Variants of a minibinder against Nitrososphaerota TatB

The binder covered a patch of helix and loop on the preprotein translocase subunit TatB from a Nitrososphaerota archaeon. This surface mixed nonpolar side chains, including valine, proline and methionine, with charged and polar ones. The 92-residue minibinder met it with its third and fourth helices. All structures and binding outcomes here were computed, and none was measured.

Target sequence: MSKEIEISNEEITELETNSSSIDMEGEVCPYPQIIAREELKKIEPGGIVIIKTDHVMATKAVPQSVIEEISKYGIWKSGAGQYKIVLWKKSK

Starting binder sequence: SMSDALLAELVFEFEQLKPVLDEVLAHPKLQQKMADGDAEVNAFVSYFPILEAKIKEFERTRKASEEGLKAFIEFTKNMINMGQEFIAEANN

The predicted pose of the binder on its target:
């Protein structure tokens, strides 16, 4: 089962340097889910996809939509209504 | 056609969402949470007319990919579950 983890400000900066990051601010569900699934198909096993959103509903819906494709996920919150959803693709 | 079957499934799930929304709107504790500015309950309520409009657009135009219809079905099921969880938690 995928396991949610907390993402610190330091961690998110490092993750964004080394990963695909997709800006989905302004997009309503299920469009962030569709993009997350497509990006997970493109990356290598064990890779990371990051989705930026301003919709709190996406922080629950996106990981659930791809739960079988990921080993874990993390949520970063700005405190100002911005969120980053970090998805770790399963290794195999 | 497969697209016709998927649209019918989406409409069916949306019809299942309606009584869940009605119960959320009528629940005194959830009314209080909405008045207090609870982000998740308010987002759930605000998404309903957005989802309804998209479904009616799909019905009128018949212009949606199978992947898109499947994503909307999944998201609609997610909303049903979210609404049911709000109600269950409010009932303790």

Each mutant was made from, and compared with, the best design so far, called the incumbent.

1. Arginine in place of Phe44 ranked far worse than the starting design. The phenylalanine, on helix 3, had only grazed the target's Met57, and the mutant could not be placed on the target with confidence. So light a contact did not explain so large a drop, although the ring may have supported the binder's own fold.

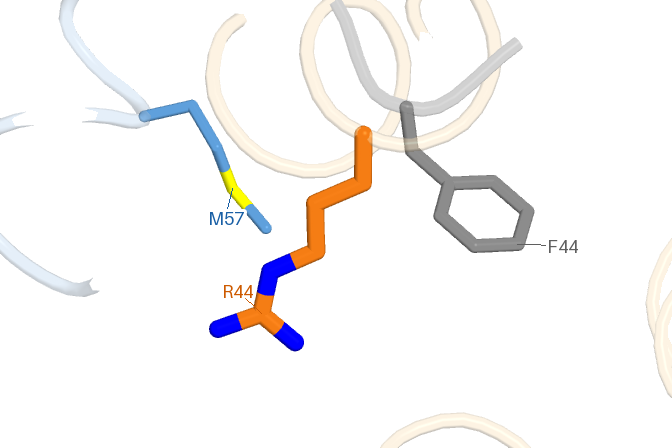
Arginine (orange) in place of the binder's Phe44 (gray), with the target's Met57 in blue. Throughout, dashed lines are the polar contacts of just the one model drawn; a bond that most other predictions lack is treated as absent in the text.

2. Serine in place of Phe72 was predicted to impair binding severely. On helix 4, the ring had rested against the target's Pro30 and Tyr31, whereas serine gave no reliable complex. Proline and tyrosine both offer broad faces to an aromatic partner, and a small polar side chain probably left them uncovered.

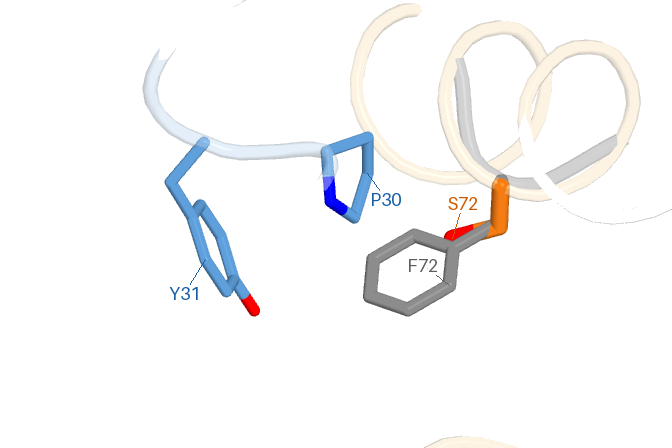
Serine in place of Phe72, overlaid on the earlier design's pose, with the target's Pro30 and Tyr31.

3. Isoleucine in place of Ala43 was strongly disfavored by the calculation. This helix 3 alanine had lain just within reach of the target's Val56 and Met57, and with isoleucine the binder's position became uncertain. The gap may have been too narrow for a branched side chain, even a nonpolar one.

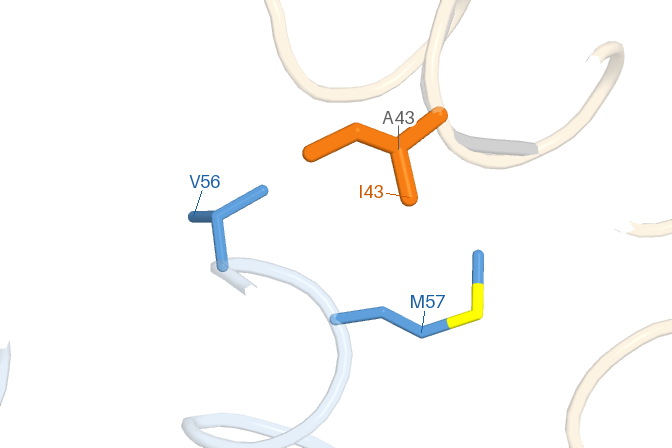
Isoleucine in place of Ala43, overlaid on the earlier design's pose, with the target's Val56 and Met57.

4. With arginine in place of Ala71, predicted affinity was much lower. The alanine's methyl group had nestled against the target's Pro30 and Ile34 from helix 4. No dependable arrangement emerged for the mutant, which suggested that a long, charged side chain did not fit this close nonpolar contact.

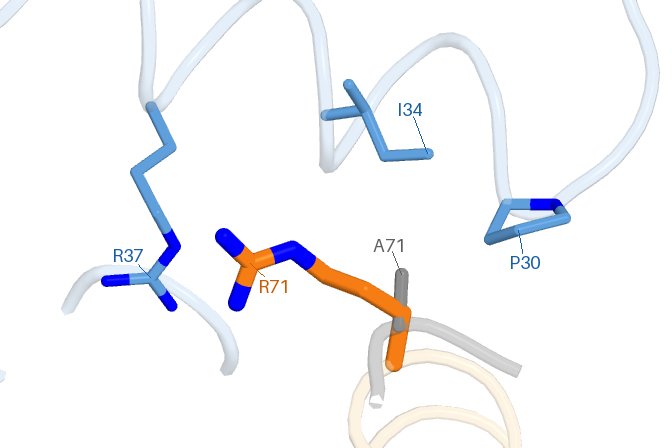
Arginine in place of Ala71, with the target's Pro30, Ile34 and Arg37.

5. Valine in place of Phe75 was predicted to be neutral. The phenylalanine on helix 4 had lain against the target's Cys29, Met57 and Ala61, while valine touched Cys29 and Pro30. A smaller hydrophobic group apparently served about as well despite its shorter reach. The starting design remained the incumbent.

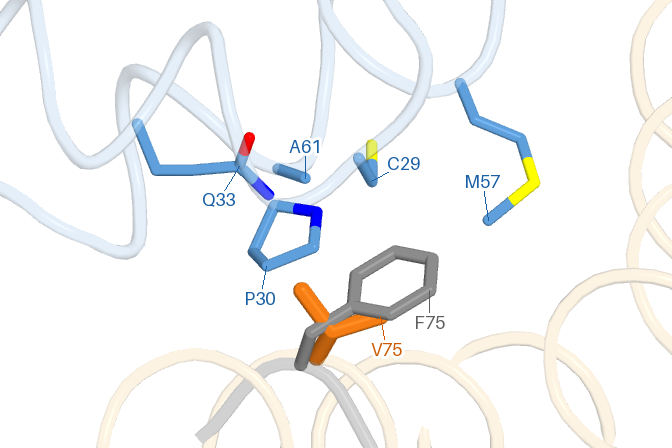
Valine in place of Phe75, with the target's Cys29, Pro30, Met57 and Ala61.

6. Isoleucine in place of Glu74 ranked worse. This helix 4 glutamate had formed a salt bridge with the target's Arg37 and had both touched and hydrogen-bonded to its Ser65. Isoleucine can supply neither the charge nor the hydrogen bond, a plausible reason why the mutant's placement was unreliable.

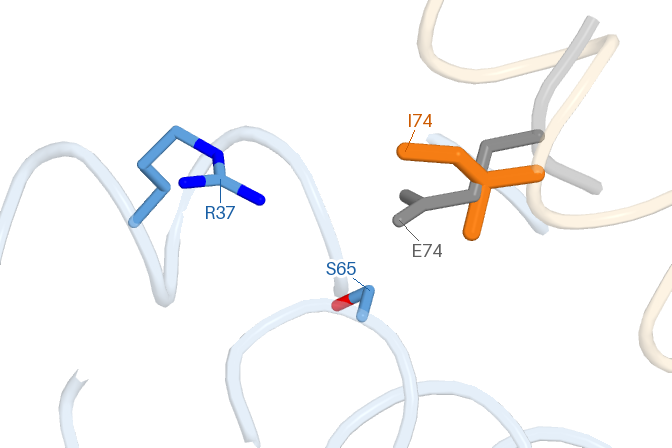
Isoleucine in place of Glu74, with the target's Arg37 and Ser65.

7. Glycine in place of Phe75 was predicted to be highly deleterious. Nothing replaced the ring that had met the target's Cys29, Met57 and Ala61, and the complex was poorly defined. Since valine had been tolerated, the position seemed to need some nonpolar bulk. Glycine may also have loosened helix 4.

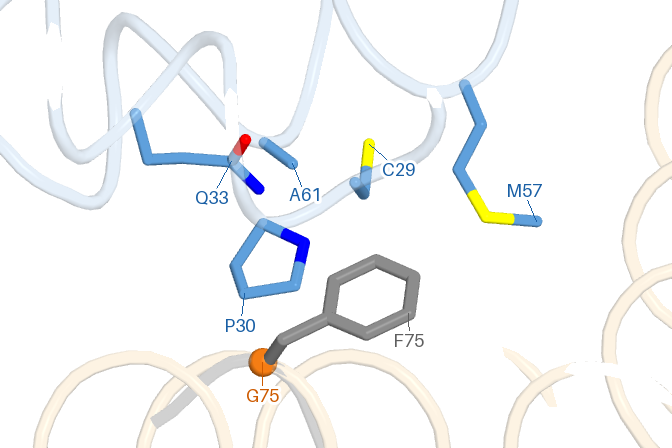
Glycine in place of Phe75, overlaid on the earlier design's pose, with the target's Cys29, Pro30, Met57 and Ala61.

8. Aspartate in place of Ala71 ranked far worse. Where alanine had fitted against the target's Pro30 and Ile34, aspartate yielded no trustworthy binding geometry. It is much shorter than arginine and opposite in charge, so the shared difficulty was probably burial of a charge, added size, or both.

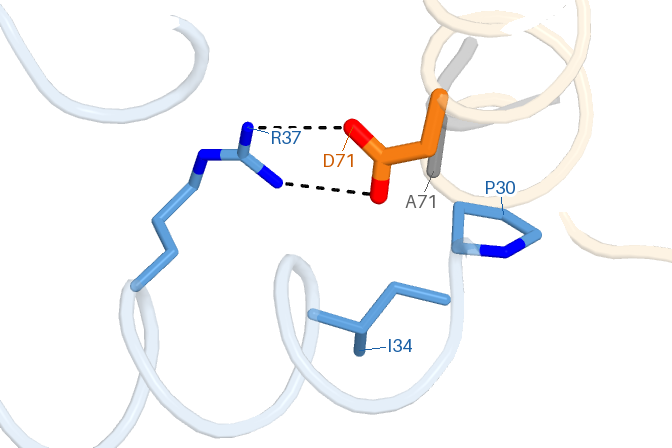
Aspartate in place of Ala71, with the target's Pro30, Ile34 and Arg37.

9. Leucine in place of Phe72 lowered predicted affinity. The mutant lacked a convincing placement, so the contacts with the target's Pro30 and Tyr31 could not be confirmed. The penalty was smaller than with serine, suggesting that hydrophobic bulk helped but did not fully substitute for a flat aromatic ring.

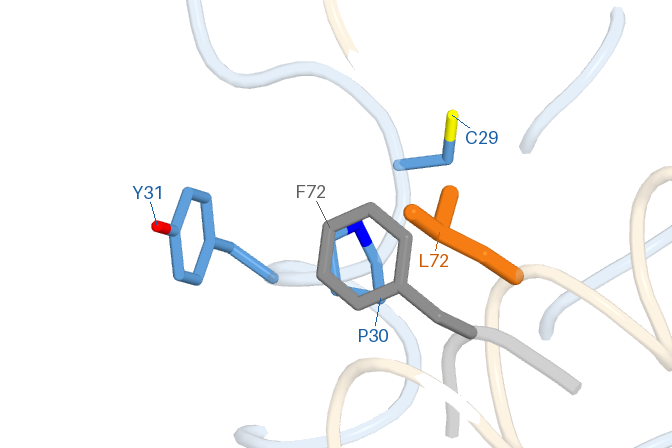
Leucine in place of Phe72, with the target's Cys29, Pro30 and Tyr31.

10. Methionine in place of Tyr47 was heavily disfavored by the calculation. From helix 3, the tyrosine had lain across the target's Val28, Cys29 and Met57 and hydrogen-bonded to the backbone of Cys29. Methionine left the binding mode unresolved, perhaps because it offered neither the rigid ring nor the hydroxyl group.

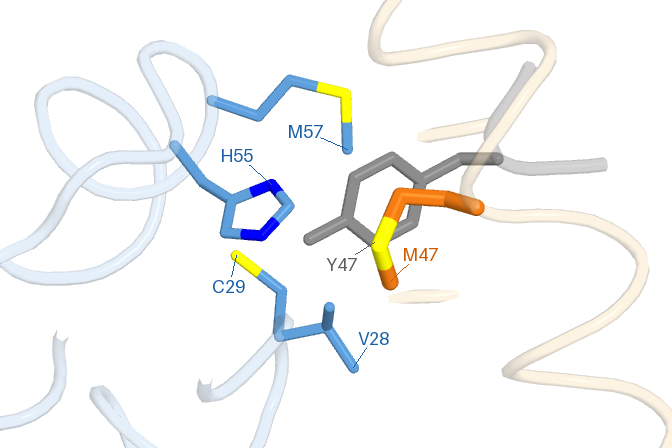
Methionine in place of Tyr47, with the target's Val28, Cys29, His55 and Met57.

11. For leucine in place of Ala43, predicted affinity was far lower. Alanine's slight contact with the target's Val56 and Met57 gave way to a complex too uncertain to interpret. Leucine branches farther from the backbone than isoleucine, so their similar results pointed to size more than to one awkward shape.

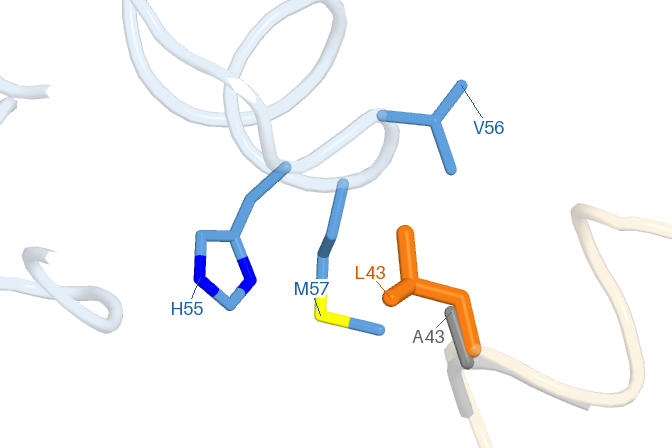
Leucine in place of Ala43, overlaid on the earlier design's pose, with the target's His55, Val56 and Met57.

12. Isoleucine in place of Ala71 was predicted to impair binding greatly. Although chemically matched to the target's Pro30 and Ile34, which alanine had touched, it produced no credible fit. Positive, negative and nonpolar replacements had now fared alike, making lack of room the simplest explanation.

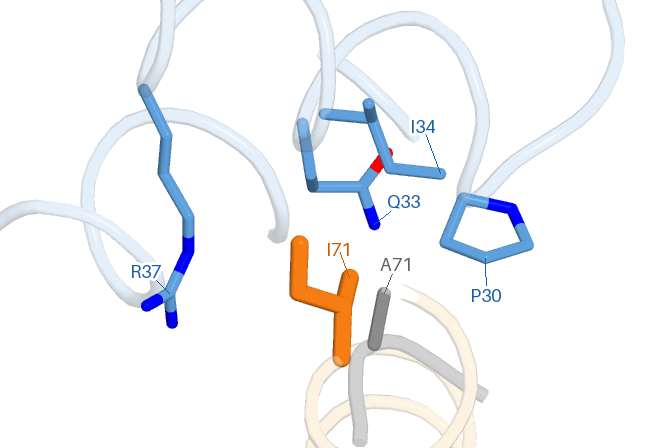
Isoleucine in place of Ala71, with the target's Pro30, Gln33, Ile34 and Arg37.

13. Arginine in place of Tyr47 ranked much worse. The mutant could not be positioned reliably over the target's Val28, Cys29 and Met57, which tyrosine had covered. Arginine can donate hydrogen bonds and methionine is hydrophobic, but this site appeared to prefer tyrosine's combination of both properties in a ring-based side chain.

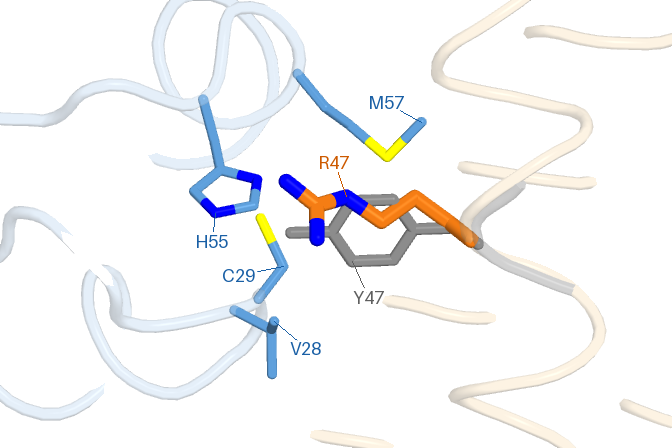
Arginine in place of Tyr47, overlaid on the earlier design's pose, with the target's Val28, Cys29, His55 and Met57.

14. Proline in place of Glu67 left the ranking about unchanged. The glutamate, on helix 4, had sat near the like charge of the target's Glu38, and proline made no consistent contact with the target. Either the repulsion was minor or proline carried an offsetting cost. The starting design was still the incumbent.

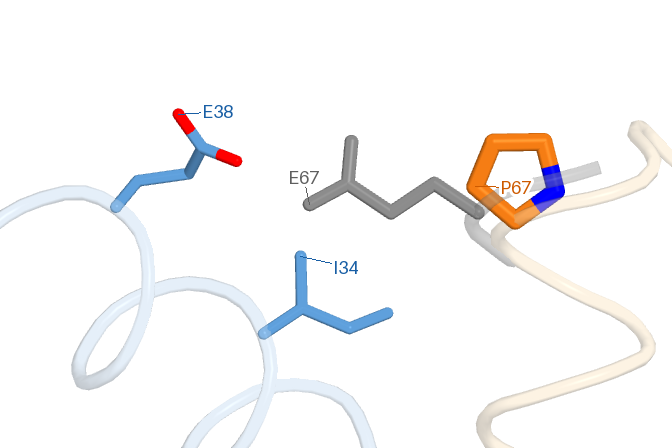
Proline in place of Glu67, with the target's Ile34 and Glu38.

15. Leucine in place of Asn78 was predicted to improve binding greatly. The asparagine on helix 4 had hydrogen-bonded to the target's Gln64, whereas leucine settled against both Ala61 and Gln64. Elsewhere, the binder's Tyr47 gained contact with the target's His55. Covering nonpolar surface was probably worth more than a hydrogen bond for which water competes, and leucine's preference for helices may have helped. This mutant became the incumbent.

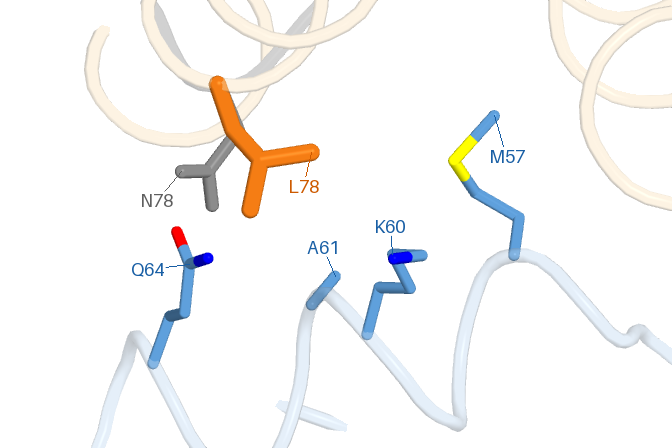
Leucine in place of Asn78, with the target's Met57, Lys60, Ala61 and Gln64.

16. With phenylalanine in place of Leu78, predicted affinity was higher than the incumbent's. The ring kept the contacts with the target's Ala61 and Gln64 and also reached its Lys60. Lysine and glutamine have hydrocarbon stems beneath their polar tips, and the broader side chain plausibly covered more of that surface. Phe78 was carried forward in the new incumbent.

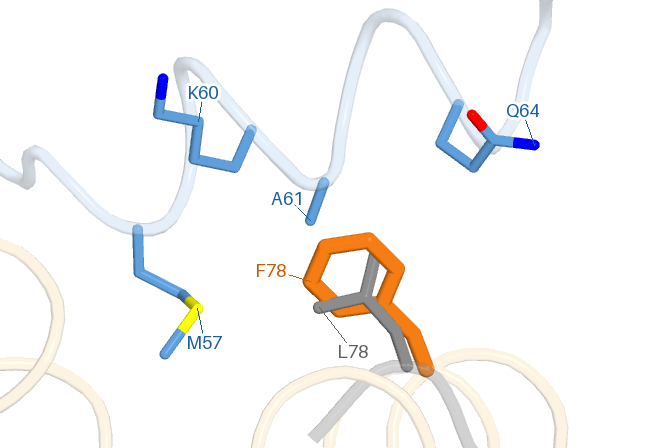
Phenylalanine in place of Leu78, with the target's Met57, Lys60, Ala61 and Gln64.

17. Methionine in place of Phe75 ranked worse. It touched the same target residues as the incumbent's ring: Cys29, Pro30, Met57 and Ala61. The binder's Met79 gained contact with the target's Met57, but the binder's Tyr47 lost its packing against the target's Val28 and His55, along with a hydrogen bond to His55. The cost may therefore have arisen indirectly, around Tyr47. Loss of the ring alone was a less likely cause, because valine had been neutral, albeit in the starting design. Phe75 was retained.

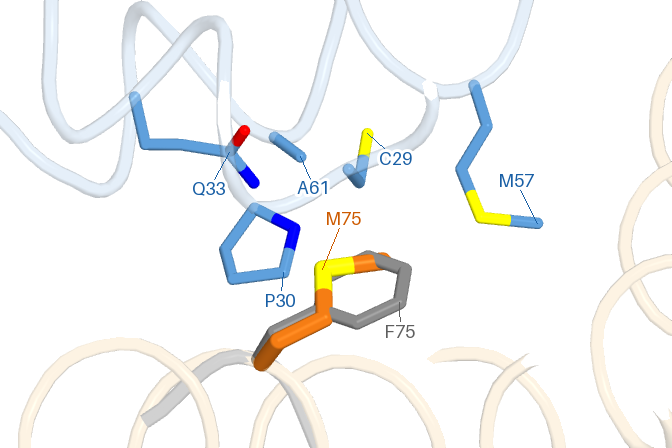
Methionine in place of Phe75, with the target's Cys29, Pro30, Met57 and Ala61.

The best design overall was mutant 16, which differed from the start only by phenylalanine in place of Asn78. It ranked far better than the starting design, and its interface was predicted with confidence.

Final binder sequence: SMSDALLAELVFEFEQLKPVLDEVLAHPKLQQKMADGDAEVNAFVSYFPILEAKIKEFERTRKASEEGLKAFIEFTKFMINMGQEFIAEANN

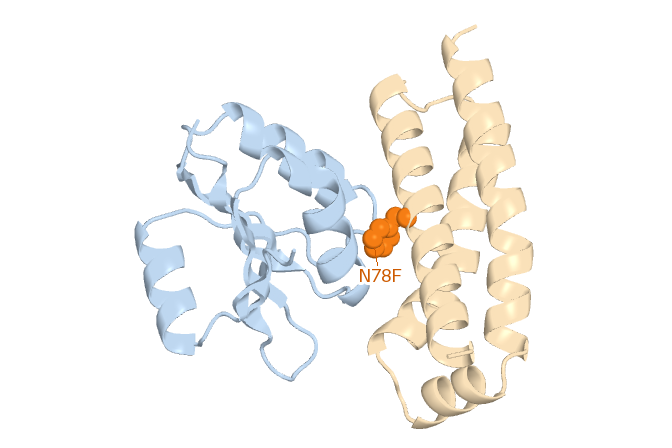
The whole final complex, with the target in pale blue, the binder in pale orange and the binder's Phe78 as orange spheres.

Against this target, the predictions favored an interface built around aromatic and other hydrophobic side chains. Binder position 47 did best with tyrosine, which covered the target's Val28, Cys29, His55 and Met57 and hydrogen-bonded to His55 and the Cys29 backbone. Position 72 favored phenylalanine against the target's Pro30 and Tyr31. Position 78 favored a large hydrophobic group over the target's Lys60, Ala61 and Gln64, with phenylalanine ahead of leucine and leucine far ahead of asparagine. Position 75 appeared to need nonpolar bulk of suitable shape, which phenylalanine supplied, as did valine in the starting design.

Around this core, the final model kept salt bridges from the binder's Glu74 to the target's Arg37 and from the binder's Glu40 to the target's Lys60, although only Glu74 was tested. The calculations argued against larger side chains at the binder's Ala43 and Ala71, arginine for Phe44, isoleucine for Glu74, glycine or methionine for Phe75, and giving up the ring of either Tyr47 or Phe72.